Client: The target is the phage tail assembly chaperone protein, TAC, from Clostridium.

Target sequence: MNIGKVQEYKIEIGEEILTFRFDFEALCKFEDKYDNSLEIVNEYLQQKKQYSNLIKILSCCCVEKDLTEEELKKAISLDFPTIKLLDVIGYQMLVGSLDLDKKDENKKETKSKKN

Starting nanobody, numbered sequentially along the chain: QVQLQESGGGLVQAGGSLKLSCTASGLVSEIRSMGWFRQIARKKREFVASILFPLGTTNYLDSVKGRFIISRDDAKNTLYLQMNSLKPEDTAVYYCAANDTVRLKFRAETIDYWGQGTQVTVSS

This is the structural model for those sequences.
């Protein structure tokens, strides 16, 4: 069962430790900030524009403060290990909060099939 | 609010093996990485091995690569360090360490939780 508590991640980014979670408040901020919010989520889950969409999603998930996309891009820079780590965490956080990971085996079949 | 308890230390002859265990309790679901450090006398704690849970990646001190194997059993919330081909210079107090903050590097200065340590002595 992958339904449960909203997953929360404390992540060291630059010199700060920031907490990320995709709760209802984050969802509302995300919808208010991006007119195409559903497209952003769908593209991210389909691994399209993965890094730019990741940044948009994470910018709305910080508990301690409002982050801009620019601030996140600066903190991440071109450190590929950090980018990969944030990508894995972003996906885990989003799927867990939205209850999209219903079955481990069906995840690959769903990805390969049309809606 | 994570507690770490090491076991498995002891005295062993050079060339021998030991397996260390570290059992985590408390808010174990918040742990994002675990690993081992060792300390000889009054020197700084030296990194030995780690696992970063989100990526599943392991890292080792160069001098123990190929001899030590870090692993975990999630069902038992237990971290292991299999120590093979032990040398007198491996003699140290071994500490289990854990982070609930996601960090790329497993450094003593930023460890969130420490165990109390277990002595490993390798006789010649």
């Amino acid at each position: 069962m992958n339904i449960g508590k909203v997953q929360e991640y404390k992540i060291e980014i630059g010199e700060e430790i920031l907490t990320f979670r995709f709760d209802f408040e984050a969802l509302c901020k995300f919808e208010d900030k991006y007119d195409n919010s559903l497209e952003i989520v769908n593209e991210y889950l389909q691994q399209k524009k993965q890094y730019s969409n990741l940044i948009k999603i994470l910018s709305c998930c910080c508990v301690e403060k409002d982050l801009t996309e620019e601030e996140l891009k600066k903190a991440i820079s071109l450190d590929f290990p950090t980018i990969k780590l944030l990508d894995v965490i972003g996906y885990q956080m989003l799927v867990g909060s939205l209850d999209l990971d219903k079955k481990d085996e069906n995840k690959k079949e769903t990805k390969s099939k049309k809606n | 609010q994570v507690q770490l308890q090491e076991s498995g230390g002891g005295l062993v002859q050079a060339g021998g093996s030991l397996k260390l265990s570290c059992t985590a309790s408390g808010l174990v679901s918040e742990i994002r990485s675990m690993g081992w450090f060792r300390q000889i006398a009054r020197k700084k704690r030296e990194f030995v091995a780690s696992i970063l849970f989100p990526l599943g990646t392991t890292n080792y001190l160069d001098s123990v690569k190929g001899r030590f194997i870090i692993s975990r059993d999630d069902a038992k919330n237990t971290l292991y360090l299999q120590m093979n081909s032990l040398k007198p210079e491996d003699t140290a107090v071994y500490y289990c360490a854990a982070n609930d903050t996601v960090r790329l590097k497993f450094r003593a200065e930023t460890i969130d939780y420490w165990g109390q340590g277990t002595q490993v002595t390798v006789s010649s």

Consultant: All structures and binding effects here are model predictions, so experiments might show something different.

Client: What happens when the binder takes Pro54Ile and Val102Tyr?

Consultant: Predicted affinity increases, and this design becomes the parent. In CDR3, Tyr102 keeps valine's backbone hydrogen bonds with target Lys10 and Glu12 and its contacts with Ile11, Leu85 and Ile89, while also reaching Tyr9. In CDR2, Ile54 trades proline's contact with target Leu85 for Val88, Ile89 and Gln92. Either larger side chain may help by covering more nonpolar surface.

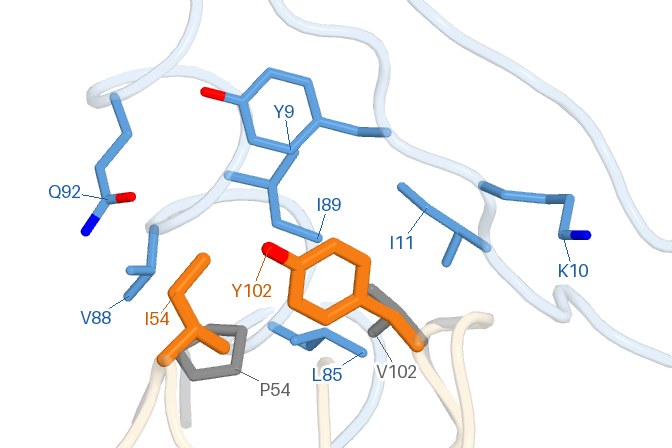
Val102Tyr and Pro54Ile near target Tyr9, Ile11 and Ile89, with old side chains gray, new ones orange and target residues blue. The close-ups each come from a single predicted structure, whose polar contacts are dashed; the description keeps to bonds found in a majority of the models.

Client: What about Tyr102Asn with Arg103Gly?

Consultant: This is expected to be a much weaker binder. Asn102 keeps the backbone bonds but loses target Tyr9 and Ile11, while Gly103 gives up arginine's salt bridge to target Glu12. Both losses probably matter, and glycine may also loosen the loop.

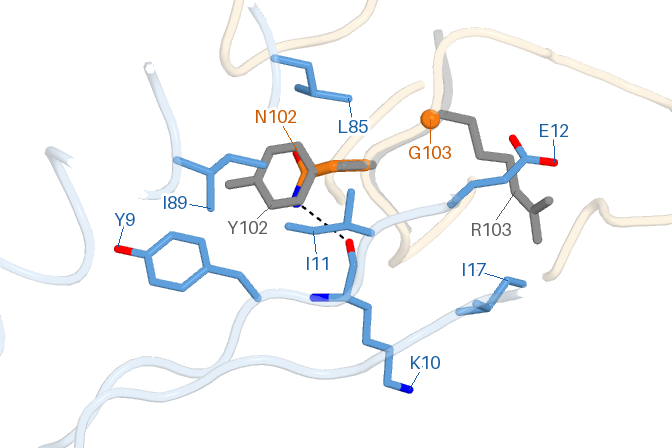
Tyr102Asn and Arg103Gly beside target Tyr9, Ile11 and Glu12.

Client: How does the parent respond to Arg32Lys, Thr101Val, Leu104Ser and Ala108Glu?

Consultant: Predicted affinity is higher, making this the new parent. Val101 adds target Ile17 to threonine's Lys10 and Ile11 contacts, plausibly suiting those nonpolar neighbors. Ser104 gives up leucine's contact with target Leu85 but stays against Pro81 and hydrogen-bonds to Thr82. Lys32 in CDR1 loses a hydrogen bond to the target's Glu8 backbone, and position 108 stays off the target. No single substitution can take the credit.

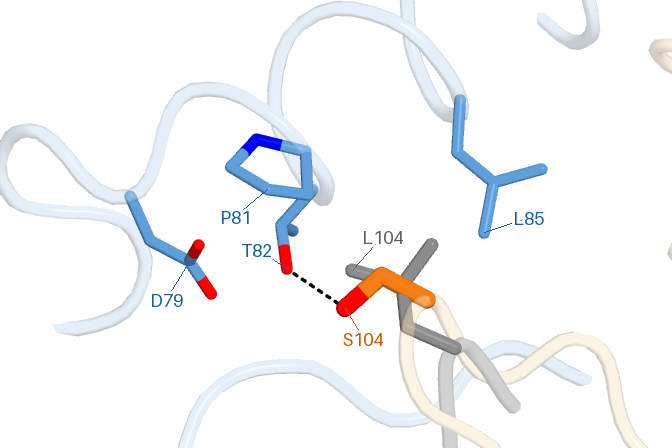
Leu104Ser beside target Pro81, Thr82 and Leu85.

Client: And Val101Glu together with Thr110Arg?

Consultant: Predicted affinity decreases sharply. Glu101 loses valine's contact with target Ile11 and brings a charge next to nonpolar Ile17. That likely outweighs the salt bridge Arg110 forms with target Glu12, which threonine only grazes.

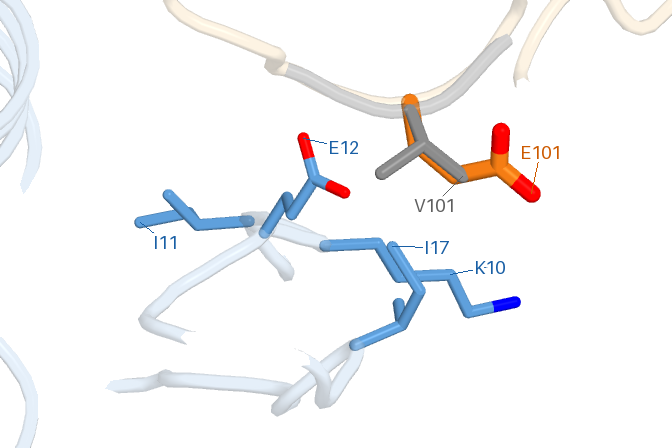
Val101Glu near target Lys10, Ile11 and Ile17.

Client: What do Leu52Phe and Leu55Tyr do in CDR2?

Consultant: Predicted affinity is essentially unchanged, so the parent stays. Leu52 only brushes target Leu85, and Phe52 finds no lasting contact. Tyr55 keeps leucine's contacts with target Lys84 and Val88 and adds Leu85, suggesting this spot on the helix has room for a ring.

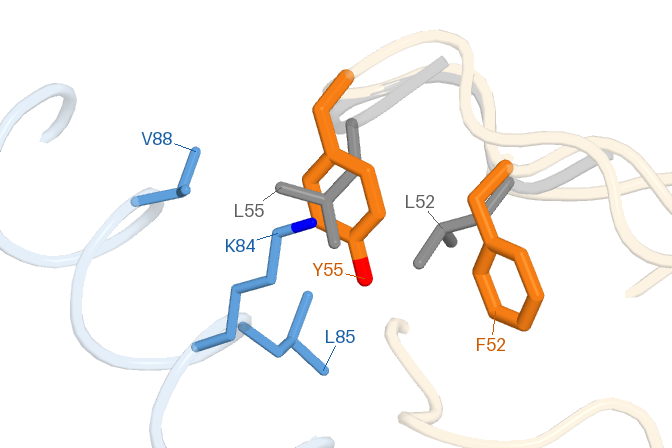
Leu55Tyr and Leu52Phe with target Lys84, Leu85 and Val88.

Client: Suppose Leu52Phe comes with Arg103Tyr, Lys105Arg and Arg107Lys?

Consultant: The set is predicted to diminish binding greatly. Positions 103 and 107 both lose their salt bridges to target Glu12, although Arg105 forms one, and Phe52 makes no contact. The binder shifts, and its Tyr102 loses side-chain contact with target Lys10 and Ile11 and its backbone bond to Glu12. Tyr103 now bonds to that backbone, but the displaced loop seems to fit less well.

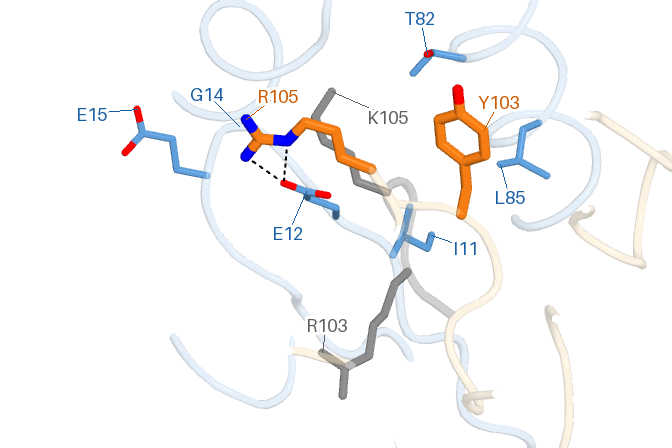
Arg103Tyr and Lys105Arg near target Glu12 and Leu85, with the old binder laid onto the new pose.

Client: What comes of Tyr102Val with Arg107Lys?

Consultant: Predicted affinity is far lower. Val102 retains the backbone bonds but loses tyrosine's side-chain contacts with target Tyr9, Lys10 and Ile89. Lys107, though still positive, does not reproduce arginine's salt bridge to target Glu12. Either loss could be responsible.

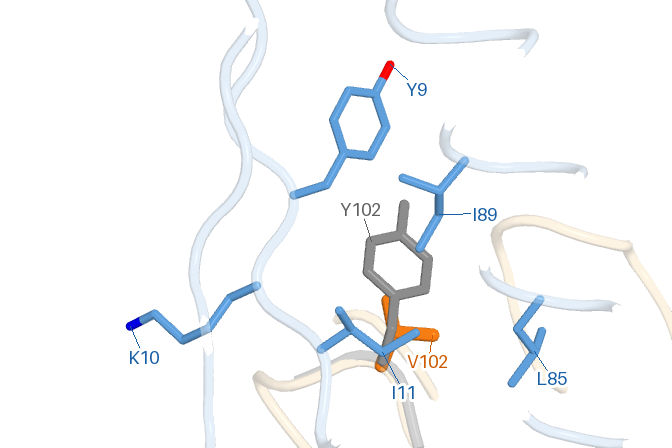
Tyr102Val among target Tyr9, Ile11 and Ile89.

Client: How about Leu55Tyr and Val101Pro?

Consultant: Expect a much weaker binder. Tyr55 touches target Val88 but not Lys84, and Pro101 loses target Ile11. Since Leu55Tyr is tolerated alongside Leu52Phe, proline is the likelier cause. Its ring may constrain the backbone just where binder residue 102 pairs with the target's strand.

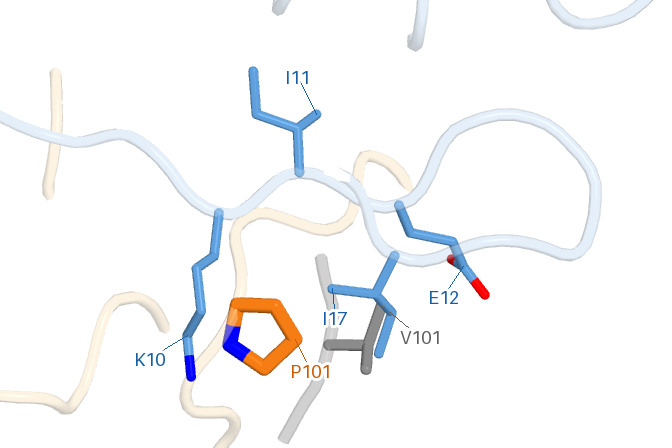
Val101Pro beside target Lys10, Ile11 and Ile17.

Client: Where does a step with Ile54Asn and Tyr102His lead?

Consultant: Predicted affinity decreases. Asn54 exchanges isoleucine's contact with target Val88 for a hydrogen bond to Gln92. His102 preserves most of tyrosine's contacts but misses target Tyr9. Smaller, more polar side chains probably cover this largely nonpolar surface less well.

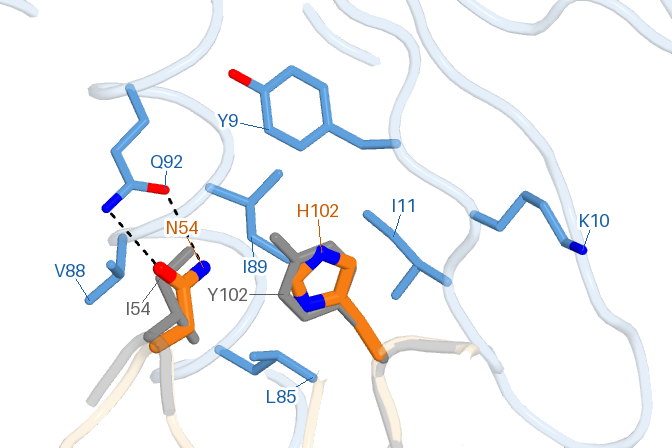
Tyr102His and Ile54Asn near target Tyr9, Val88 and Gln92.

Client: What follows from Ile54Met, Leu55Asn, Arg103Ala and Ser104Ala?

Consultant: Together they are predicted to diminish binding severely. Met54 extends from target Val88 to Ile89 and Gln92, but Asn55 lets go of Lys84 and Val88. Ala103 cannot form the salt bridge to target Glu12, nor Ala104 the hydrogen bond to Thr82. These losses apparently exceed anything methionine adds.

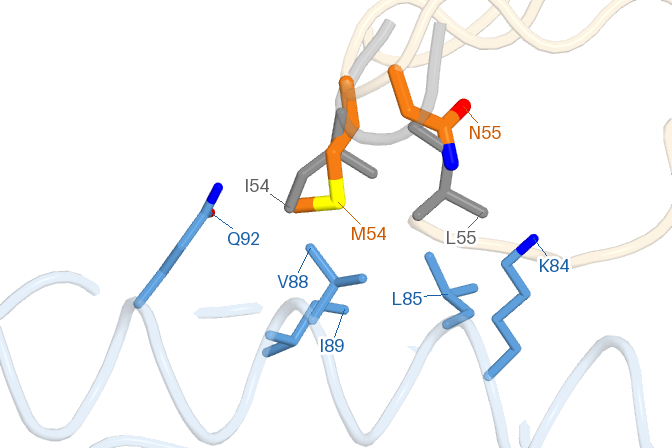
Ile54Met and Leu55Asn along target Lys84, Val88, Ile89 and Gln92.

Client: And if the substitutions are Tyr102Gln and Lys105Met?

Consultant: Predicted affinity decreases steeply. Gln102 keeps the backbone bonds but loses target Tyr9 and Leu85. Met105, like lysine, only skims target Pro81. The missing ring is a plausible cause, though removing a positive charge near target Asp79 could contribute.

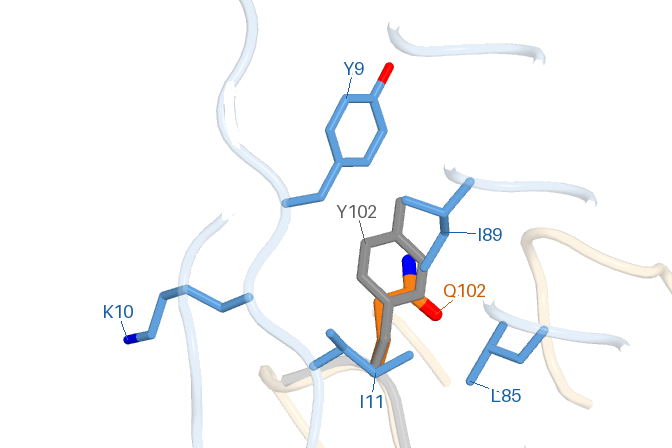
Tyr102Gln among target Tyr9, Leu85 and Ile89.

Client: How do Leu55Tyr, Val101Ser and Arg107Asn fare?

Consultant: The result is expected to be a weaker binder. Tyr55 matches leucine's contacts with target Lys84 and Val88. Suspicion therefore falls on the smaller Ser101, which loses target Ile11, and the uncharged Asn107, which loses the salt bridge to target Glu12.

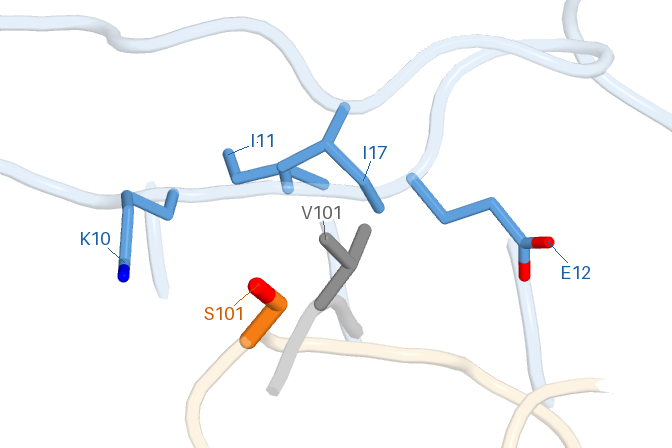
Val101Ser near target Lys10, Ile11 and Ile17.

Client: What is the effect of Leu52Asn, Asp100Thr and Lys105Arg?

Consultant: They are predicted to boost binding, and this design takes over as parent. Where lysine only grazes target Pro81, Arg105 rests against it and forms a salt bridge with Asp79, perhaps helped by arginine's longer reach and broad charged group. Neither Asn52 nor Thr100 holds a steady contact, but indirect effects are possible, so arginine's share is uncertain.

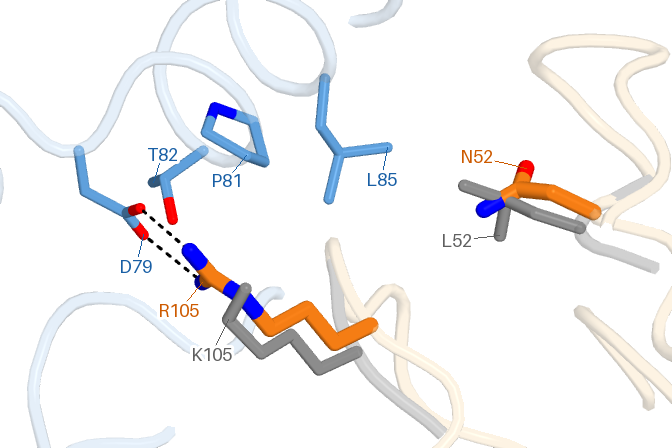
Lys105Arg and Leu52Asn with target Asp79, Pro81 and Leu85.

Client: From there, what about Tyr102Phe, Ser104Asp and Arg105Lys?

Consultant: Predicted affinity is much lower. The model cannot place this binder reliably, so contacts cannot explain the result. In the parent, Ser104 bonds to target Thr82 and Arg105 to Asp79. An aspartate near that acidic residue might be unfavorable, but this is conjecture.

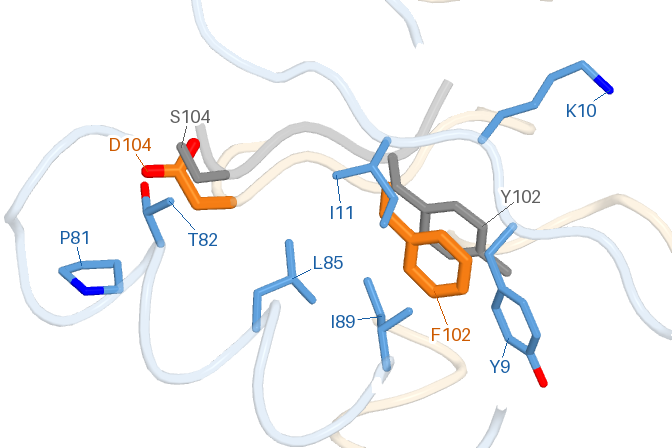
Tyr102Phe and Ser104Asp with target Tyr9, Pro81 and Thr82.

Client: How does Tyr102Phe do with Ile54Tyr, Val101Ala and Ser104Val?

Consultant: This is expected to be a far weaker binder. Phe102 reproduces tyrosine's contacts, which hints that the trouble lies elsewhere. Tyr54 leaves target Val88, Ile89 and Gln92 for Leu85, Ala101 loses target Ile11, and Val104 lacks the hydroxyl to bond with target Thr82.

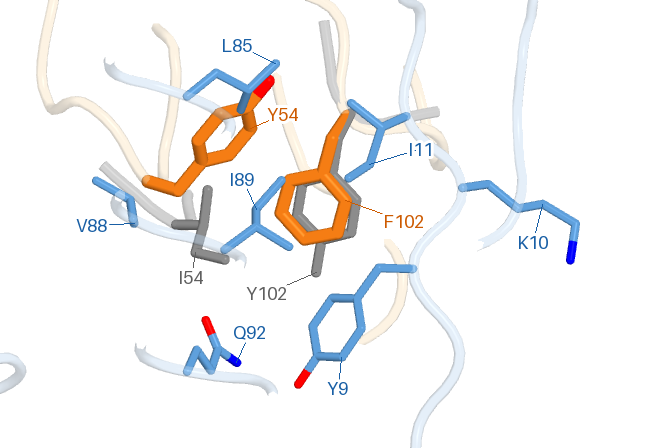
Tyr102Phe and Ile54Tyr near target Tyr9, Leu85 and Val88.

Client: What happens with Ile54Leu, Tyr102Asn, Ser104Ala and Arg105Lys?

Consultant: Predicted affinity is lower. Leu54 keeps target Val88 and Ile89, trading Gln92 for Leu85. Asn102 loses target Tyr9, Ala104 loses the hydrogen bond to Thr82, and Lys105 holds neither Asp79 nor Pro81. The cost may be spread across these CDR3 positions.

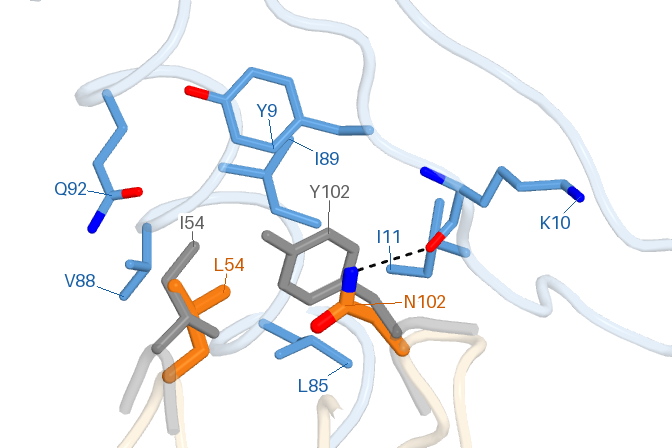
Tyr102Asn and Ile54Leu among target Tyr9, Val88 and Ile89.

Client: And Ile54Lys, Tyr102Gln and Arg105Leu?

Consultant: Predicted affinity decreases greatly, and no dependable binding arrangement emerges to explain it. Chemically, Lys54 would bring a charge toward target Val88 and Ile89, Gln102 lacks the ring that reaches Tyr9, and Leu105 cannot form a salt bridge with Asp79. Any of these might contribute.

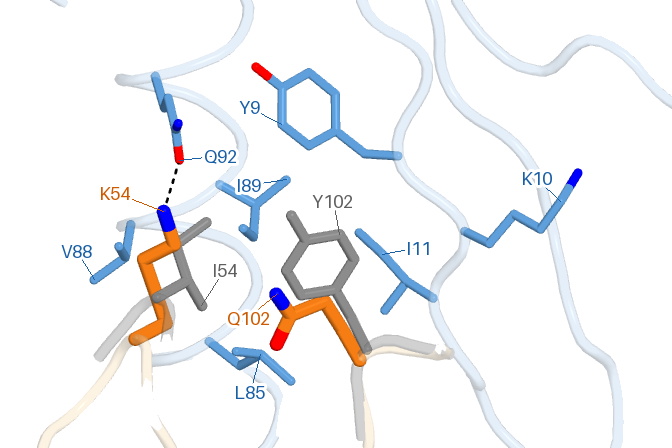
Tyr102Gln and Ile54Lys with target Tyr9, Val88 and Ile89.

Client: What about Val101Thr, Tyr102Val, Arg105Lys and Glu108Ala?

Consultant: This step is predicted to diminish binding, so the parent stays. Thr101 keeps target Ile17 but loses Ile11, Val102 loses Tyr9 and Lys10 side-chain contacts, and Lys105 releases Asp79 and Pro81. Position 108 remains off the target. All four restore starting residues, apparently undoing some earlier gains.

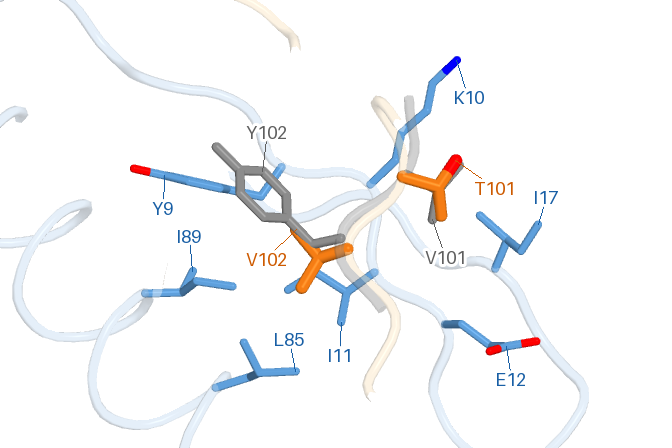
Tyr102Val and Val101Thr beside target Tyr9, Ile11 and Ile17.

Client: Which design comes out best overall?

Consultant: The parent reached with Leu52Asn, Asp100Thr and Lys105Arg, which also carries Arg32Lys, Pro54Ile, Thr101Val, Val102Tyr, Leu104Ser and Ala108Glu. Its predicted affinity is far higher than the starting design's, and its interface is modelled with confidence.

Its sequence is: QVQLQESGGGLVQAGGSLKLSCTASGLVSEIKSMGWFRQIARKKREFVASINFILGTTNYLDSVKGRFIISRDDAKNTLYLQMNSLKPEDTAVYYCAANTVYRSRFREETIDYWGQGTQVTVSS

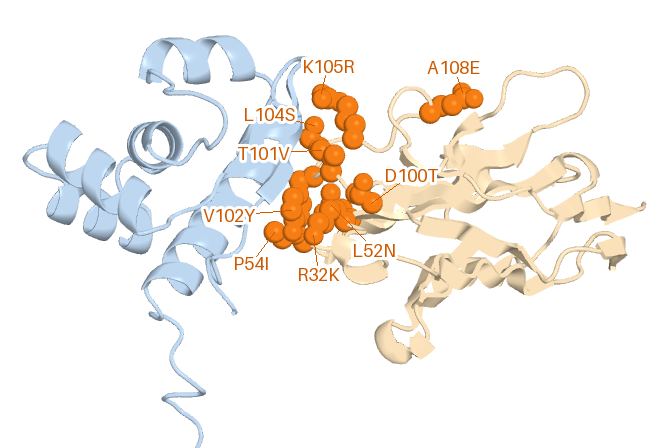
The whole final complex, with the target pale blue, the binder pale orange and side chains that differ from the start as orange spheres.

Client: So what does this target want from a binder?

Consultant: The predictions favor a CDR3 that pairs its backbone with target Lys10 and Glu12 and fills the nonpolar surface between strand and helix. Tyrosine at binder position 102 does both, reaching target Tyr9, Ile11, Leu85 and Ile89. Beside it, Val101 suits target Ile11 and Ile17. In CDR2, the predictions favor Ile54 against target Val88, Ile89 and Gln92, and leucine, or possibly tyrosine, at 55.

Around that core, they favor Arg103 for target Glu12, Ser104 for a hydrogen bond to Thr82, and Arg105 for Asp79 and Pro81. Arg107 also seems worth keeping, though its salt bridge to Glu12 is not among the final design's steady contacts.

They disfavor smaller or more polar replacements for Tyr102, charge or proline at 101, polar side chains at 54 and 55, and giving up those CDR3 arginines. Because substitutions always come in groups here, each preference remains an inference.